# Nanobody edits at a shikimate kinase interface

Target, shikimate kinase from Vampirovibrio: MNPSAPDPKTLKPSRIYLTGFMGAGKSTIGKILAQRMGYRFYDTDHLVVKGFHKPMSAIFAENGEAAFRKAELMVLKELAQRHQVIISTGGGTLVRDETFQIARQSGQLIYLRAPVSDLYERVIFSPKDRPQVDVPEEEATFRAYFEQRRHYYEQADLTVDTVHRKPDDVVQEILRKLSLEALDHA

Starting nanobody, numbered sequentially along the chain: QVKLQESGGGLVQPGGSLRLSCASSVPDFERLTLGWYRQAPGKQRELVAGISSGGSANYADSVKGRFTISRDDAKNTVFLQMNSLTTEDTAVYYCNAYLITPYGAFRYWGQGTQVTVSS

Here is the predicted structure of the unmutated complex.
Amino acid sequence: MNPSAPDPKTLKPSRIYLTGFMGAGKSTIGKILAQRMGYRFYDTDHLVVKGFHKPMSAIFAENGEAAFRKAELMVLKELAQRHQVIISTGGGTLVRDETFQIARQSGQLIYLRAPVSDLYERVIFSPKDRPQVDVPEEEATFRAYFEQRRHYYEQADLTVDTVHRKPDDVVQEILRKLSLEALDHA
Amino acid sequence: QVKLQESGGGLVQPGGSLRLSCASSVPDFERLTLGWYRQAPGKQRELVAGISSGGSANYADSVKGRFTISRDDAKNTVFLQMNSLTTEDTAVYYCNAYLITPYGAFRYWGQGTQVTVSS
């Protein structure tokens, strides 16, 4: 082995993890990035849901958050062994020391950042049958949950702002920050 | 699998009262935002009352002053006290629970309980 070899994280990464809070667009950005790099795309939440054969809300209600997190860790360990992959993670995935270290030690972490108020609107506005209870505590709970996790997101290798931007422009900035602009021949 | 179970509906005369209950098996009940909705025949489902995890309550204008929502976190139960009922309160009443997590906002609905206000 060449003892002068560059840090593997300064070369073309074999694994890229997208982290950030819910509503940040991780799967949309991840799919486009994977296409541009010729990499495979995986979503950890989707793989956990597939393993349980029921939607996430049912997993939480019937099996509990601890069971979800255990399956999440197993999915992450499996994906950490794959090559040329873009991995979209949930907002609660890379916010514990064990999961964070797996991702940090096996690939490049990219935080997709947006203001928490924009994230709240994206998450809440969609459902038409949502109770429109005037509940200021709901947004405050969302913000508190974000603040409790923010320090993990901020330890990512790269941070890219997503608010009011087209997904293609976000991906182009990611490629530039990875020094991979030559891969974007289109 | 039923996660919210309503009870307490029935037939009542105008001016009467009913108390609806909703028992929850959804974990972490004290973190839930809870609500009551109703749907009359041929109408859209509408919010009746909601109560936050912190205990703040809101009401639809049509029931304000007549209905009271409350929660008992020790019993994992939300209540709707309905007073001064009119025939316009006739509907199926649904319990709703809403939980915000870093993974998403999760919603749970009960099966509903019929309230009929009739002479």

All structures and binding outcomes here were computed predictions, not measurements.

## CDR3 aromatic residues

The first mutant changed binder tyrosine 98 to valine and phenylalanine 106 to valine. The model expected binding to fall and found no reliable pose. Tyr98 had rested on target Ile124 and Glu138, and Phe106 on Met56, Ser57 and Phe60. Valine was probably too short to replace one or both rings.

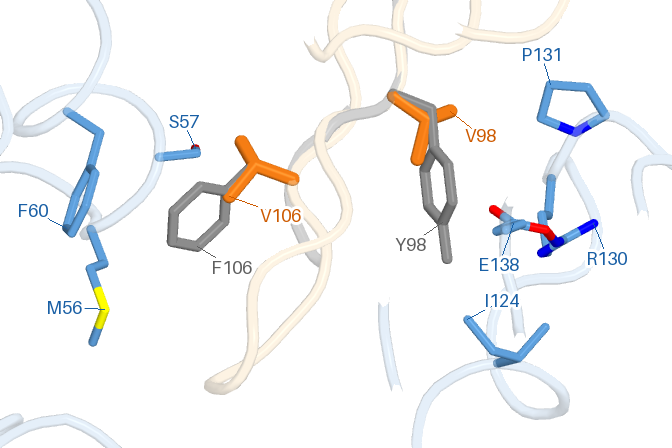
Tyrosine 98 and phenylalanine 106 to valine, overlaid on the earlier pose near target Phe60 and Ile124, with old side chains gray, new ones orange and target residues blue. Only one of the repeated predictions is pictured each time, with dashes for its possible hydrogen bonds; the text follows the consensus of the predictions, so the two can differ.

With tyrosine 103 to histidine and glycine 104 to alanine, predicted binding rose, and this mutant became the current lead. Tyr103 had hydrogen-bonded to target Arg69, Glu72 and the Gly92 backbone. His103 exchanged the Glu72 bond for one to Asp45, kept packing against Phe60 and Phe68, and added Met56 and Gly90. Its compact polar ring plausibly suited this mixed pocket, although Ala104, which only grazed target Met22 and Met56, may have contributed.

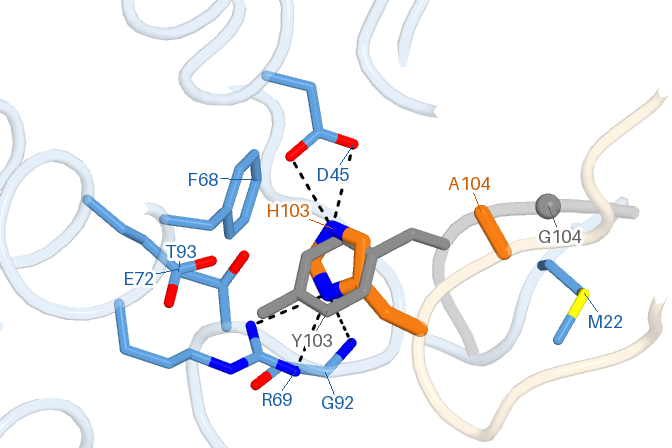
Tyrosine 103 to histidine and glycine 104 to alanine, with target Asp45, Arg69, Glu72 and Gly92.

## CDR1 and the flanks of CDR3

Threonine 33 to serine with isoleucine 100 to glutamate was expected to weaken the complex greatly, and no dependable pose emerged. Binder Thr33 had hydrogen-bonded to target Glu138, while Ile100 lay against Ile124, Glu138, Phe142 and Tyr145. A carboxylate may have been unwelcome in this largely hydrophobic, partly acidic patch.

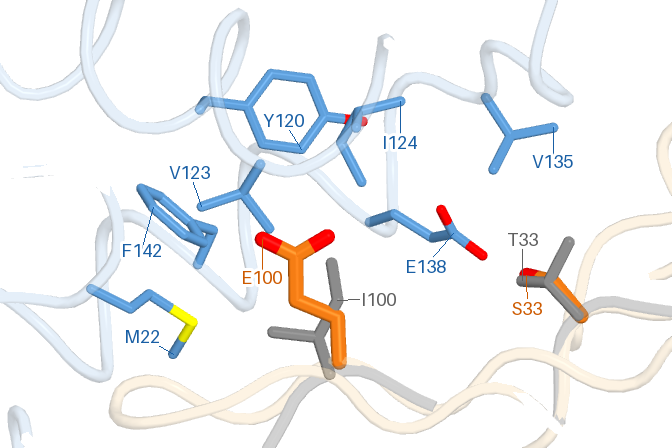
Threonine 33 to serine and isoleucine 100 to glutamate, overlaid on the earlier pose near target Glu138 and Phe142.

For arginine 31 to phenylalanine and threonine 33 to isoleucine, the model expected binding to fall sharply and could not place the binder confidently. These CDR1 residues had hydrogen-bonded to target Tyr145 and Glu138, respectively, which neither replacement side chain could do.

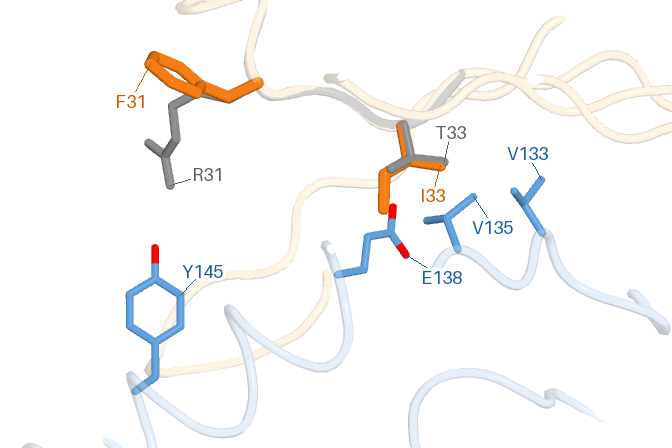
Arginine 31 to phenylalanine and threonine 33 to isoleucine, overlaid on the earlier pose near target Glu138 and Tyr145.

Given isoleucine 100 to arginine and arginine 107 to lysine, predicted binding dropped steeply, with no settled pose. The edits put a charge into the patch around target Phe142 and replaced the guanidinium of a residue that had hydrogen-bonded to the target Val123 backbone.

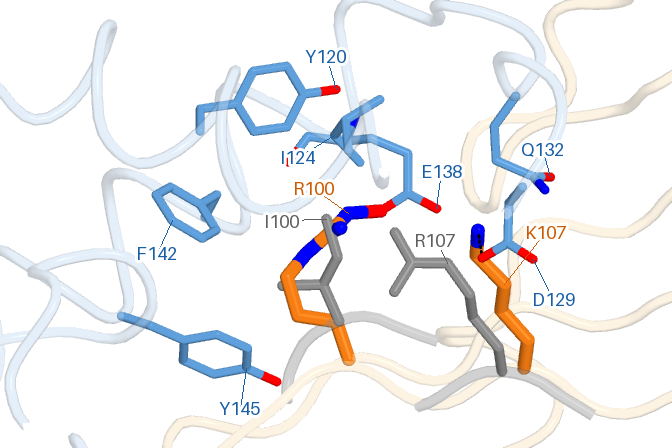
Isoleucine 100 to arginine and arginine 107 to lysine, with target Asp129, Glu138 and Phe142.

Isoleucine 100 to arginine, now paired with arginine 107 to histidine, was expected to leave the complex about as strong, and the current lead stayed. Arg100 still packed against target Phe142 and Tyr145 and formed a salt bridge with Glu138, while binder Thr33 lost its hold on that glutamate. His107 bonded to the target Arg130 backbone instead of Val123. Arginine could therefore be accommodated at position 100, depending on the residue at 107.

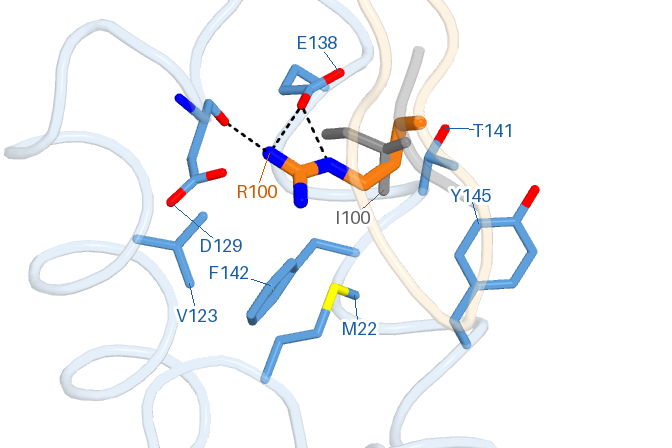
Isoleucine 100 to arginine, with target Asp129, Glu138, Phe142 and Tyr145.

For proline 27 to glutamine and arginine 107 to aspartate, the model expected a large fall in binding and gave no trustworthy pose. Pro27 had rested on target Ala61. Aspartate at 107 could not donate a side-chain hydrogen bond to the target Val123 backbone and may have been repelled by nearby Asp129.

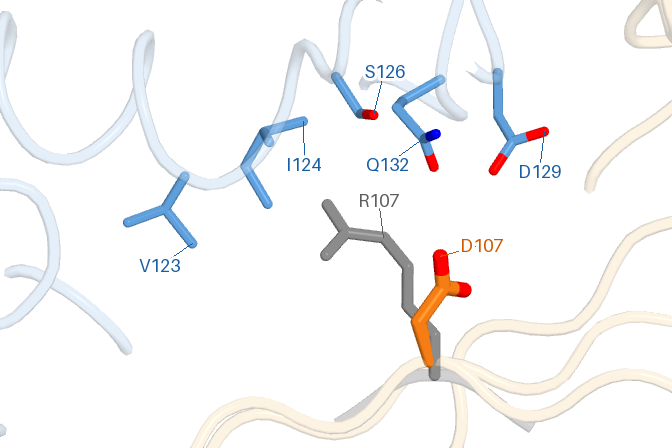
Arginine 107 to aspartate, overlaid on the earlier pose near target Val123 and Asp129.

## CDR2 and accompanying edits

With serine 52 to arginine and isoleucine 100 to leucine, predicted binding dropped heavily and the pose was unresolved. Ser52 in CDR2 had touched target Val135 and hydrogen-bonded to Glu137. Arginine may have been too bulky there, although the altered branching of Leu100 beside target Phe142 could also have mattered.

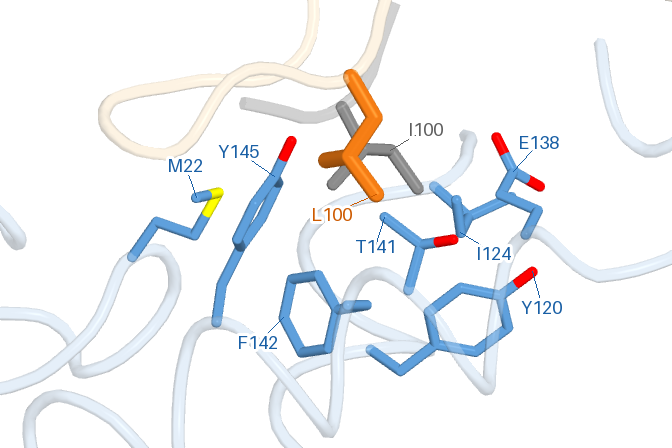
Isoleucine 100 to leucine, with target Ile124, Phe142 and Tyr145.

Serine 52 to glycine with glycine 54 to asparagine was expected to strengthen the complex greatly, and this mutant became the current lead. Gly52 gave up the bond to target Glu137. Asn54, where glycine had made little contact, hydrogen-bonded to the target Asp134 backbone and packed against Val135. Binder Asn58 and Tyr98 gained bonds to the backbones of target Gln132 and Val123, and Thr33 moved from Glu138 to Pro131. Together, the edits seemed to seat CDR2 better along the target loop.

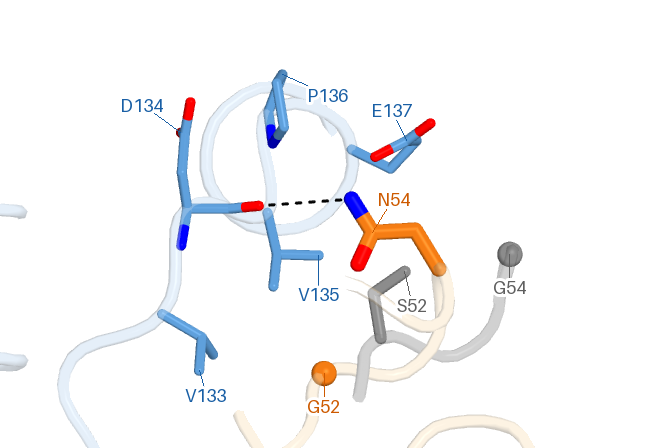
Serine 52 to glycine and glycine 54 to asparagine, with target Asp134, Val135 and Glu137.

For serine 56 to tryptophan and tyrosine 108 to glutamine, the model expected binding to fall markedly and found no convincing pose. Ser56 had only brushed target Val133 and Asp134, whereas Tyr108 had packed against Ser57. Crowding of the loop or loss of the tyrosine ring could have been responsible.

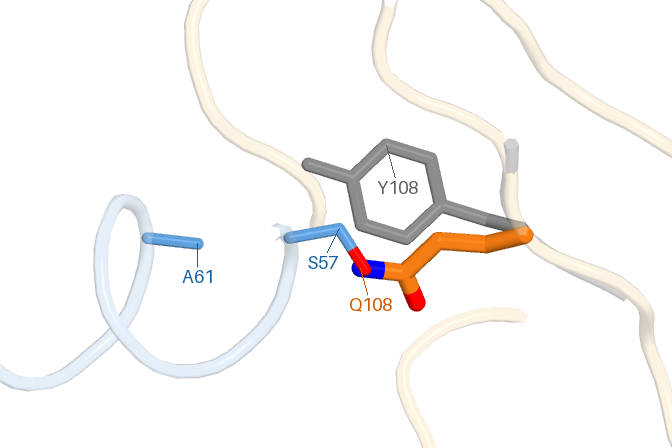
Tyrosine 108 to glutamine, overlaid on the earlier pose near target Ser57 and Ala61.

Given glycine 35 to leucine and threonine 101 to asparagine, predicted binding dropped sharply. Gly35 had skimmed target Pro131, but Leu35 made no consistent contact. Position 101 remained only lightly engaged, near target Met22 and Tyr145. The pose shifted, and binder Val2 left target Ala61 and Glu62. The contacts at the edited sites explained little of this.

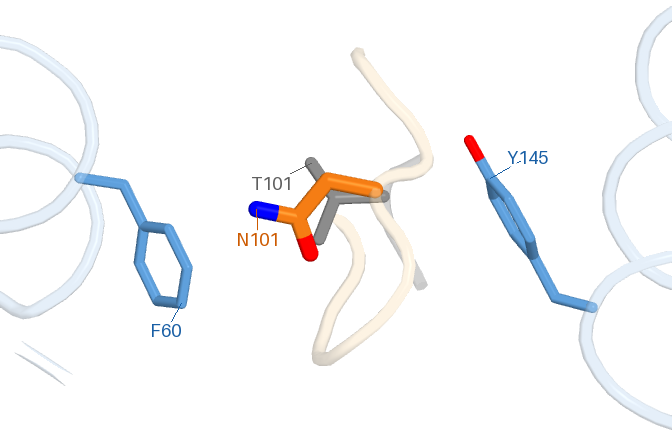
Threonine 101 to asparagine, with target Phe60 and Tyr145.

Asparagine 54 to glycine with histidine 103 to tyrosine, both returns to starting residues, was expected to weaken the complex greatly. The binder shifted, and Gly54 bonded through its backbone to target Glu137 instead of holding Asp134 and Val135. Tyr103 regained target Glu72 but lost Asp45, Met56 and Gly90. The cost could not be divided between the two edits.

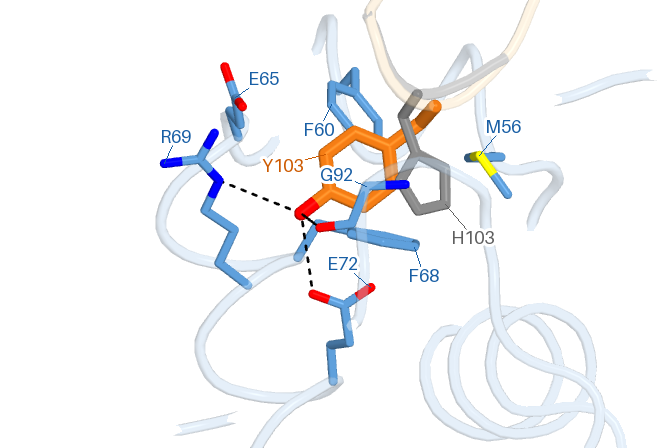
Histidine 103 to tyrosine, with target Phe60, Arg69, Glu72 and Gly92.

## CDR3 and CDR2 around the target loop

For asparagine 96 to lysine and alanine 105 to leucine, the model expected binding to fall. Both binder positions had been only loosely engaged. Lys96 now formed a salt bridge with target Asp129, and Leu105 packed against Val123 and Ile124. However, binder Asn54 lost target Asp134 and Val135, suggesting that the added contacts came at the expense of CDR2.

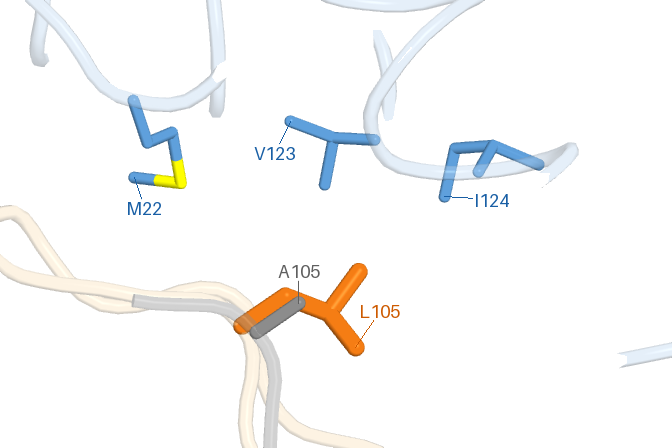
Alanine 105 to leucine, with target Met22, Val123 and Ile124.

With serine 56 to arginine and asparagine 58 to serine, predicted binding dropped substantially. The shorter Ser58 lost the hydrogen bond to the target Gln132 backbone. Arg56 traded slight contact with target Val133 and Asp134 for slight contact with Pro136, offering no evident compensation.

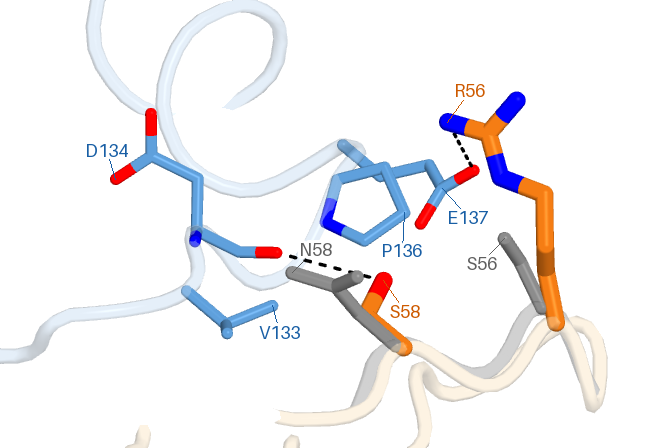
Serine 56 to arginine and asparagine 58 to serine, with the earlier binder overlaid on the new pose near target Val133 and Pro136.

Glycine 52 to leucine with isoleucine 100 to methionine was expected to weaken the complex severely, leaving no reliable pose. Gly52 had lain close to target Val133 and Val135, perhaps with no room for leucine. The more flexible methionine may also have fitted less well than Ile100 against target Phe142 and Tyr145.

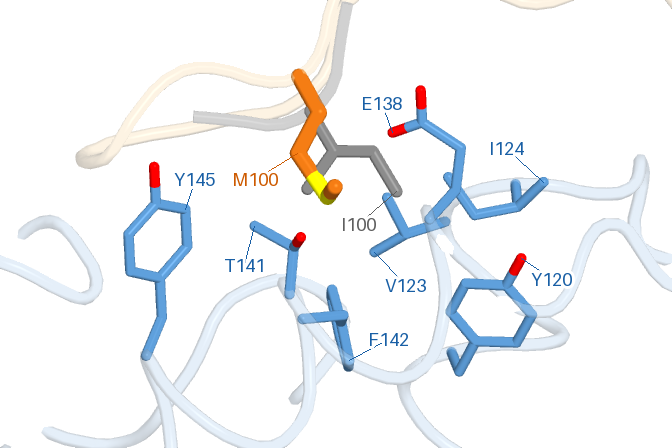
Isoleucine 100 to methionine, with target Glu138, Phe142 and Tyr145.

For alanine 104 to asparagine and arginine 107 to glutamine, the model expected a steep fall in binding, and the pose was uncertain. In the current lead, Arg107 both bonded to the target Val123 backbone and formed a salt bridge with Asp129, which neutral glutamine could not retain. Asn104 also brought a polar group near target Met22 and Met56.

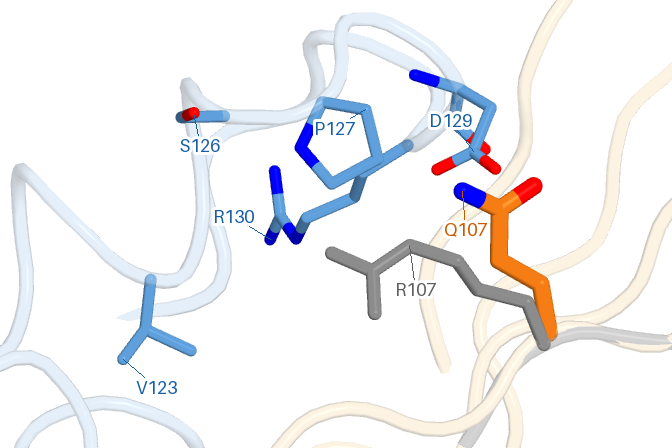
Arginine 107 to glutamine, overlaid on the earlier pose near target Val123 and Asp129.

Given proline 102 to glutamate and alanine 105 to arginine, predicted binding dropped. Pro102 had packed against target Tyr145 and bonded through its backbone to Arg149. Glu102 formed salt bridges with target Arg69, Arg96 and Arg149 but approached Glu65, while Arg105 paired with target Glu138. The pose shifted, and binder Val2 lost its contacts. Repulsion, the cost of burying charges or the loss of proline's rigidity may have outweighed the new ion pairs.

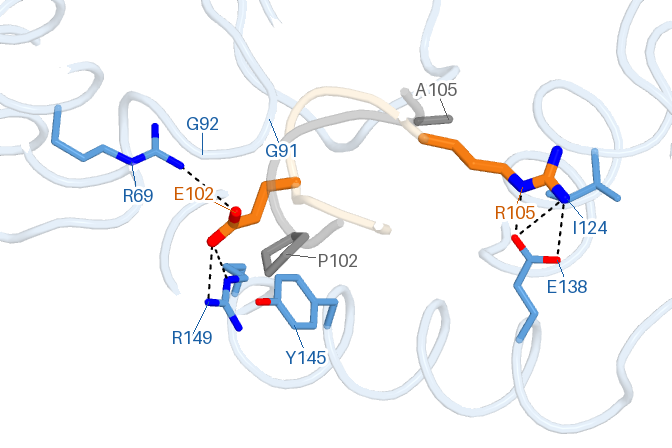
Proline 102 to glutamate and alanine 105 to arginine, with target Arg69, Glu138 and Arg149.

Asparagine 54 to glycine with histidine 103 to asparagine was expected to weaken the complex. The pose shifted, and Gly54 kept no stable contact. Asn103 hydrogen-bonded to target Asp45, Arg69, Glu72 and Gly92 but no longer packed against Met56, Phe60 or Phe68. With the same edit at 54, tyrosine at 103 had fared worse still, so an aromatic ring alone did not appear sufficient.

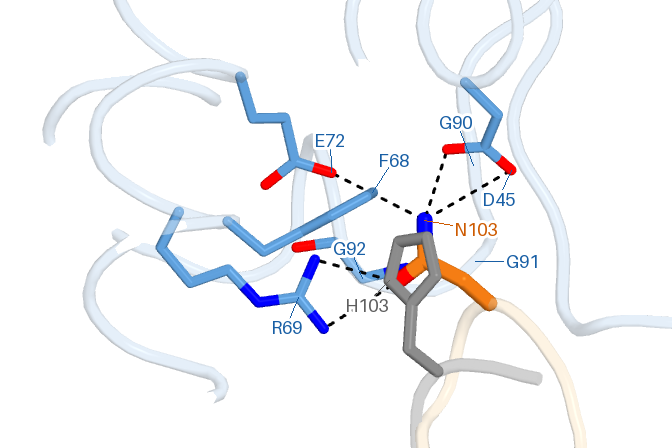
Histidine 103 to asparagine, with target Asp45, Arg69, Glu72 and Gly92.

## The whole interface

The best design carried serine 52 to glycine, glycine 54 to asparagine, tyrosine 103 to histidine and glycine 104 to alanine. It was predicted to bind far better than the start, with moderate confidence in its interface.

Final nanobody: QVKLQESGGGLVQPGGSLRLSCASSVPDFERLTLGWYRQAPGKQRELVAGIGSNGSANYADSVKGRFTISRDDAKNTVFLQMNSLTTEDTAVYYCNAYLITPHAAFRYWGQGTQVTVSS

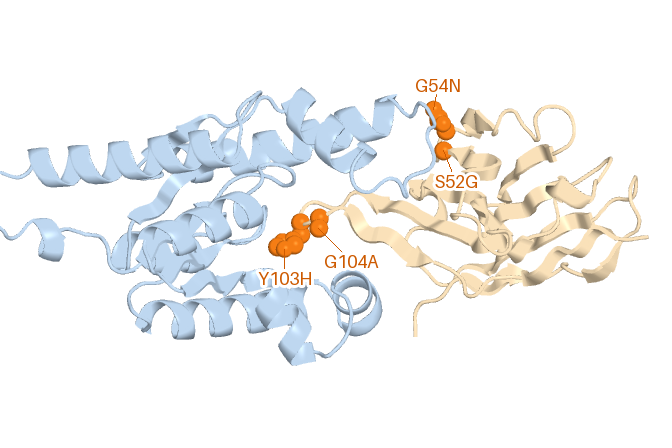
The final complex, with the target pale blue, the binder pale orange and side chains that differ from the start as orange spheres.

Because edits came in pairs, preferences at single positions remained inferences. In CDR3, the predictions favored a compact polar ring at 103, able to bond with target Asp45 and Arg69 while packing against Phe60 and Phe68. They also favored aromatic residues at 98, 106 and 108, proline at 102, and Arg107 beside target Asp129. Isoleucine suited position 100 against target Phe142 and Tyr145, although arginine was tolerated alongside His107. In CDR2, they favored glycine at 52 and asparagines at 54 and 58, bonded to the backbone of the target loop from Gln132 to Asp134.

Mutants fared poorly in the predictions when they carried bulky residues at 35, 52, 56 or 105, acidic residues at 100, 102 or 107, or hydrophobic replacements for Arg31 and Thr33. New salt bridges did not compensate when existing contacts were displaced.